# Designing a nanobody against an SRPBCC protein

The target is a ligand-binding SRPBCC domain-containing protein from Isosphaeraceae.

Target sequence: MRFVKESHIAASPSTVFAFHESRGALERLSPPWEHLERLEGGNSLRPGSRVVLRVRLGPIPIRWIAEHTEYEPGRLFADRQVSGPFASWYHRHLFLDDEAGGTILRDEVEYTPRWAGSGNGWGENSLKHG

Starting nanobody, numbered sequentially along the chain: QVQLQESGGGLVQAGGSLRLSCAASAATISGYIVGWYRQAPGKERAAAAAAFDESNTYAADSVKGRFTISRDNAKNTVYLQMNSLKPEDTAVYYCAAYRFGFGSKEYWGQGTQVTVSS

Every structure and binding outcome here comes from computation, not experiment.

## 1. I33L/F52L

Can leucine serve in both CDR1 and CDR2, as I33L/F52L? The variant is predicted to bind more weakly, with no reliable pose. Originally, Ile33 rests on the target's Ile9 and Phe19, while Phe52 covers Ala11 and the helix residues Thr15, Val16 and Phe19. Leucine keeps the hydrophobicity, so shape may matter here.

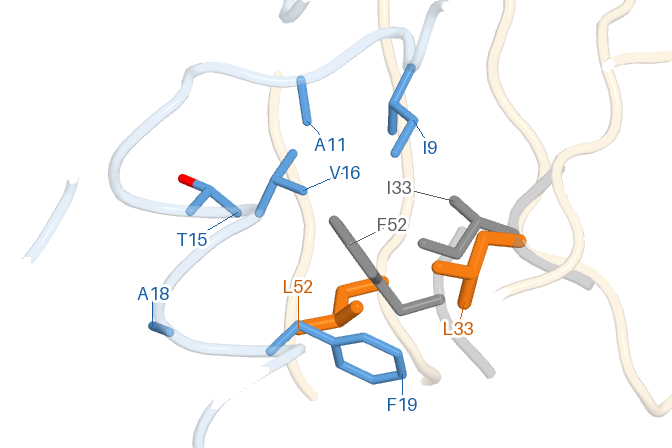
I33L/F52L overlaid on the earlier pose near target Ile9, Val16 and Phe19, with old side chains gray, new ones orange and target residues blue. Throughout, dashed lines are the polar contacts of just the one model drawn; the discussion ignores those that don't recur across predictions.

## 2. A50L/F102L

What about A50L/F102L, enlarging a CDR2 residue and shrinking one in CDR3? Predicted binding is much weaker, and no convincing pose emerges. Ala50 lay against the target's Ala10, and Phe102 against a largely nonpolar patch including Phe3, Trp89, His91 and Val109. Leucine may crowd the first site or underfill the second.

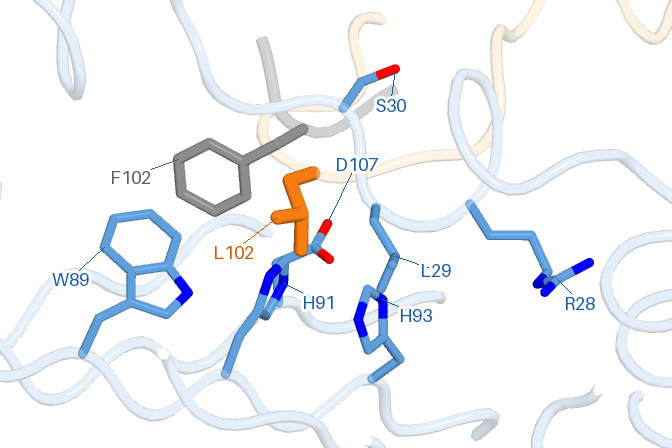
F102L overlaid on the earlier pose near target Trp89, His91 and His93.

## 3. G35M/A50W

Is there room for G35M/A50W in CDR1 and CDR2? This variant is expected to bind far more weakly and cannot be placed confidently. Gly35 only grazed the target's Ala10, which Ala50 presses against. That loop probably needs small residues opposite it to come close.

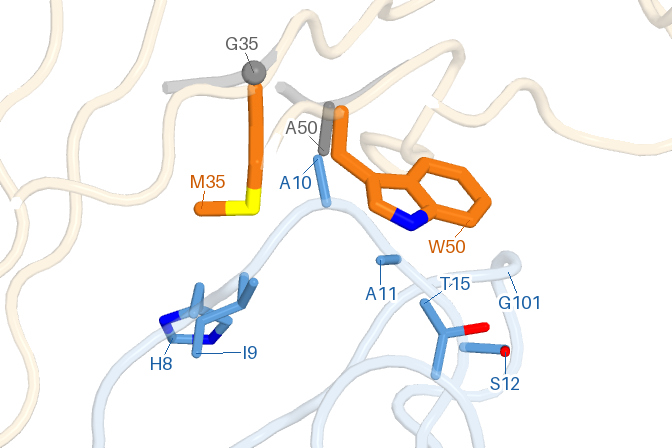
G35M/A50W overlaid on the earlier pose near target Ile9, Ala10 and Ala11.

## 4. G101A/F102W

How does added bulk in CDR3, G101A/F102W, fare? It is predicted to bind more tightly and becomes the best design so far. Like the glycine before it, Ala101 just brushes the target's Ser30. Trp102 leaves the old phenylalanine's patch for the target's Leu36 and Leu53. Its broad ring may suit these leucines, or alanine may steady the loop.

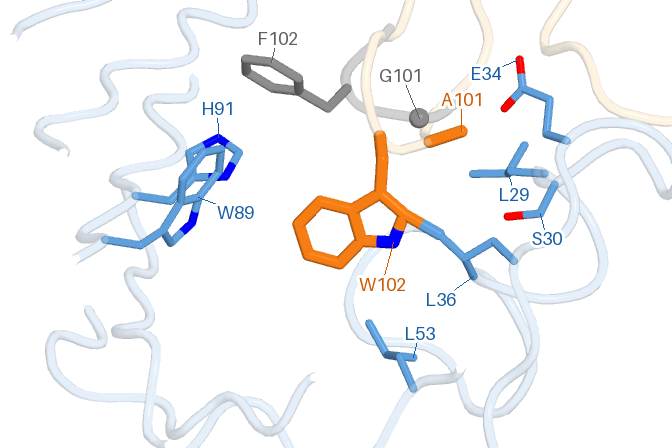
G101A/F102W near target Ser30, Leu36 and Leu53.

## 5. Y98F/F100I

Can CDR3 spare a hydroxyl and a ring, with Y98F/F100I? Modelled binding becomes far weaker, with no dependable pose. Tyr98 lay on the target's Ser7, Ile9 and Leu105, and Phe100 on His20, Leu26, Leu29 and His93. Either the polar tip at 98 or the flat surface at 100 could be missed.

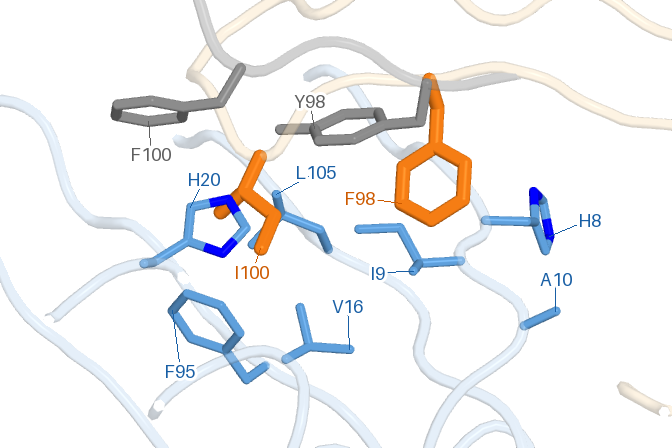
Y98F/F100I overlaid on the earlier pose near target Ile9, His20 and Leu105.

## 6. S30I/F52R

What happens with S30I in CDR1 and F52R in CDR2? The pair is predicted to bind much more weakly, and its placement is uncertain. The binder's Ser30 scarcely reached the target's Arg28, so suspicion falls on Arg52, which would bring a charge to the nonpolar surface around target Val16 and Phe19.

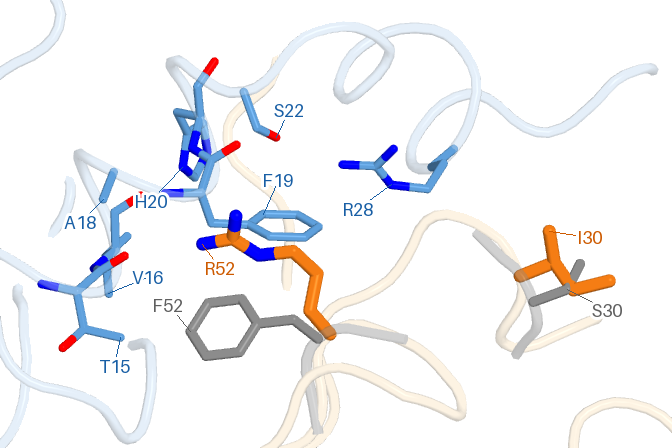
S30I/F52R overlaid on the earlier pose near target Val16, Phe19 and Arg28.

## 7. I33W/Y98L

Suppose CDR1 gains a ring and CDR3 loses one, through I33W/Y98L? Much weaker binding is predicted, without a trustworthy pose. Both original residues leaned on the target's Ile9. Tryptophan may be too bulky there, while leucine offers nothing polar to the neighboring Ser7.

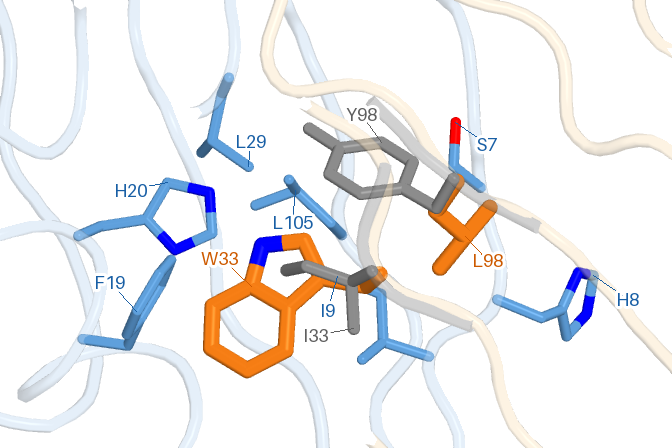
I33W/Y98L overlaid on the earlier pose near target Ser7, Ile9 and Phe19.

## 8. I33G/F100M

Does a more flexible CDR1 and CDR3 pair, I33G/F100M, help? It is computed to bind far more weakly. Neither new residue keeps a steady hold on the target, and the pose shifts: the binder's Tyr37 stops packing against target His8 and Ile9, and its Phe52 leaves Val16. The replaced side chains seem to have helped seat their neighbors.

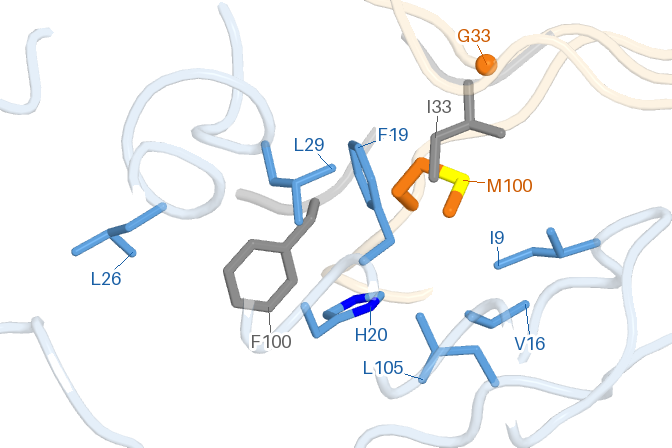
I33G/F100M near target Ile9, Phe19 and His20.

## 9. S30Y/G103F

What do two new rings, S30Y in CDR1 and G103F in CDR3, bring? The variant is predicted to bind more tightly, making it the best design so far. Tyr30 finds no lasting contact. Gly103 only skimmed the target's Lys5, whereas Phe103 settles against Trp89, His91, Val109 and Leu127, the patch vacated in step 4. Refilling it plausibly outweighs the binder's Phe100 losing target His93.

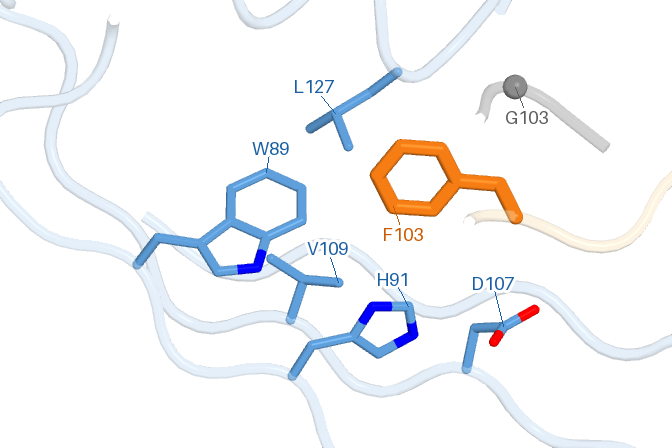
G103F near target Trp89, His91, Val109 and Leu127, with the old binder overlaid on the new pose.

## 10. F52T/K105Y

How about F52T in CDR2 with K105Y in CDR3? Predicted binding is far weaker, and no clear pose is found. The binder's Lys105 made only glancing contacts, including target Lys5 and Ser7. The likelier cost is at 52, where small, polar threonine could cover little of the target's helix.

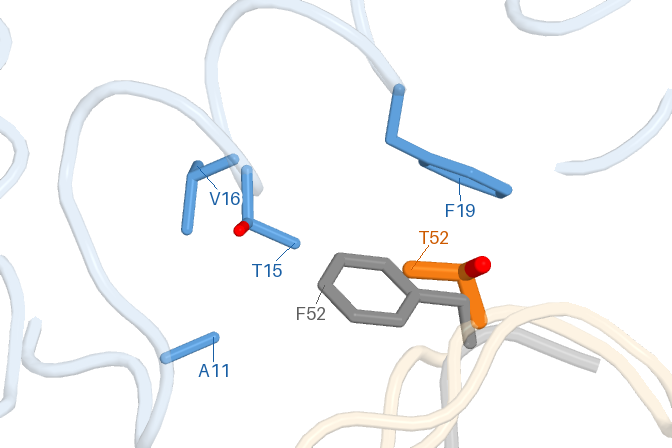
F52T overlaid on the earlier pose near target Thr15, Val16 and Phe19.

## 11. Y30T/Y98R

What follows from Y30T/Y98R, trading away tyrosines in CDR1 and CDR3? Tighter binding is predicted, and this becomes the best design so far. Position 30 still has no steady partner. Arg98 keeps the packing on target Ser7 and Ile9 and adds a hydrogen bond to Ser7, so a long side chain with a polar tip seems to suit this strand.

Elsewhere, the binder's Phe52 reaches target Ile9, Trp102 reaches His93, and Phe103 gains a backbone hydrogen bond to Lys5. The binder's Ile33 and Tyr37 stop packing on Phe19 and Ile9, respectively.

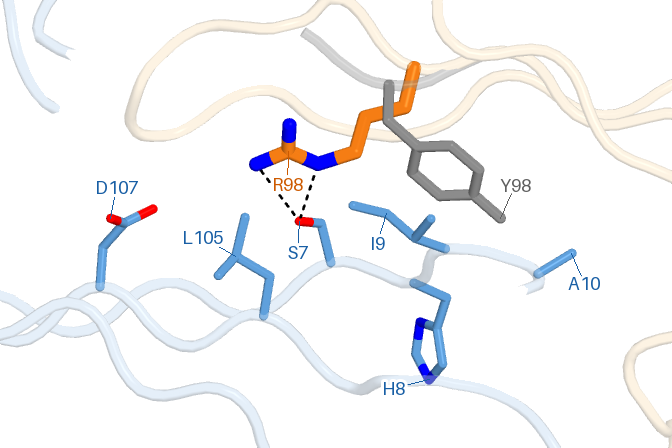
Y98R near target Ser7, Ile9 and Leu105.

## 12. F103D/E106Y

Can an acid and an aromatic trade places in CDR3, as F103D/E106Y? The result is expected to bind much more weakly and has no settled pose. Aspartate would put a negative charge in Phe103's largely nonpolar site, beside the target's Asp107. Tyrosine may also disturb Glu106's packing on target Ser7 and His8 and its hydrogen bond to the His8 backbone.

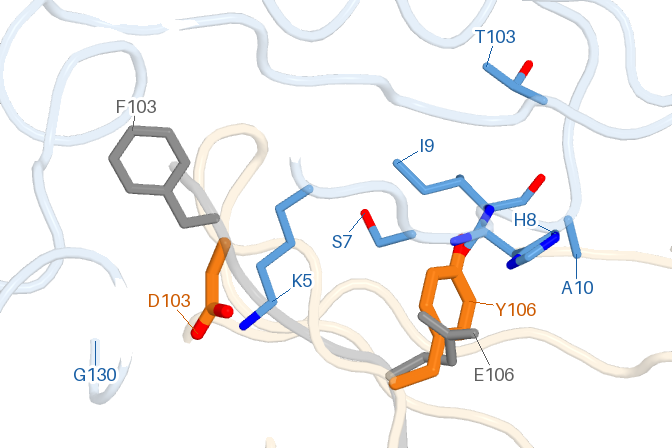
F103D/E106Y overlaid on the earlier pose near target Lys5, Ser7 and His8.

## 13. F52L/S104A

What of two modest trims, F52L in CDR2 and S104A in CDR3? The design is predicted to bind more weakly. Leu52 keeps only the target's Phe19, giving up Ile9, Ala11, Thr15 and Val16, and Ala104 loses serine's backbone hydrogen bond to target Ser7. New packing by the binder's Asp53 on Phe19 and Trp102 on Arg28 apparently cannot compensate.

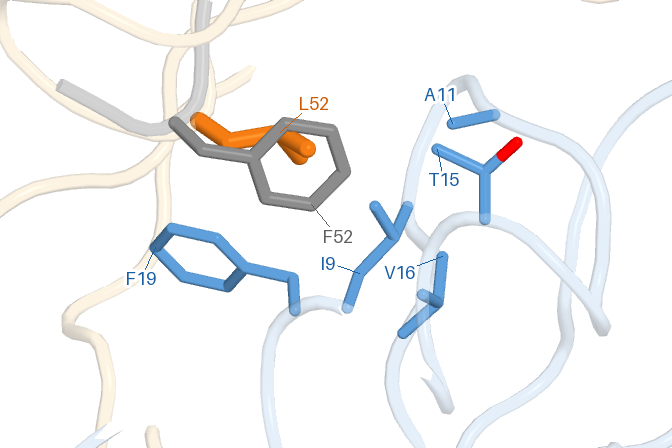
F52L near target Ile9, Thr15, Val16 and Phe19.

## 14. I33V/F52Y

Are close relatives tolerated, with I33V in CDR1 and F52Y in CDR2? Computed binding is far weaker, and the pose is unresolved. Valine might fall short of the target's Ile9, or tyrosine's hydroxyl might fit poorly against the helix. The contacts do not explain so large a drop.

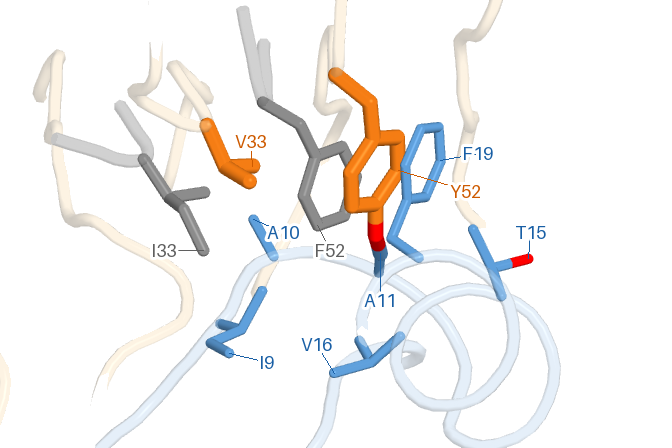
I33V/F52Y near target Ile9, Val16 and Phe19.

## 15. A50L/R98L

What do leucines in CDR2 and CDR3, A50L/R98L, do? They yield a variant predicted to bind much more weakly, with no credible pose. Leu98 cannot supply arginine's side-chain hydrogen bond to target Ser7, and Leu50 may crowd target Ala10.

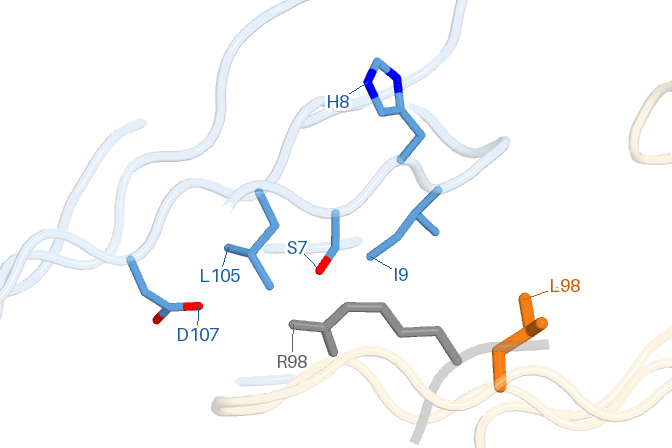
R98L near target Ser7, Ile9 and Leu105.

## What this target wants

The best design overall comes from step 11. It carries S30T/Y98R/G101A/F102W/G103F and is predicted to bind far more tightly than the start, with a moderately confident interface.

Final sequence: QVQLQESGGGLVQAGGSLRLSCAASAATITGYIVGWYRQAPGKERAAAAAAFDESNTYAADSVKGRFTISRDNAKNTVYLQMNSLKPEDTAVYYCAARRFAWFSKEYWGQGTQVTVSS

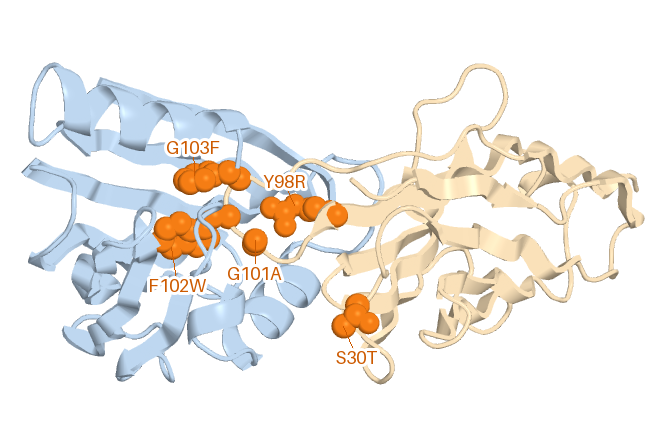
The final complex, with the target pale blue, the binder pale orange and side chains differing from the start as orange spheres.

The predictions favor aromatic side chains in CDR3. Phe103 covers the target's patch around Trp89 and Val109, Trp102 ends up against Leu29 to Pro31 and His93, and Phe100 meets Phe19 and His20. They also favor Phe52 on the target's helix and Ile33 on its Ile9.

Along the target's Ser7 to Ala10, hydrogen bonding is favored, supplied by the binder's Arg98, Ser104, Glu106 and framework Tyr37. Small residues at binder positions 35 and 50 appear to leave room for Ala10. The binder's Tyr58 lies along Ala10 to Ser12, and its Asp53 forms a salt bridge with target Arg23, though neither was varied.

The predictions argue against replacing Phe52, Ile33 or Phe100, enlarging 50, making 98 purely hydrophobic, or putting an acid at 103. Because every edit came with a partner, these preferences remain inferences.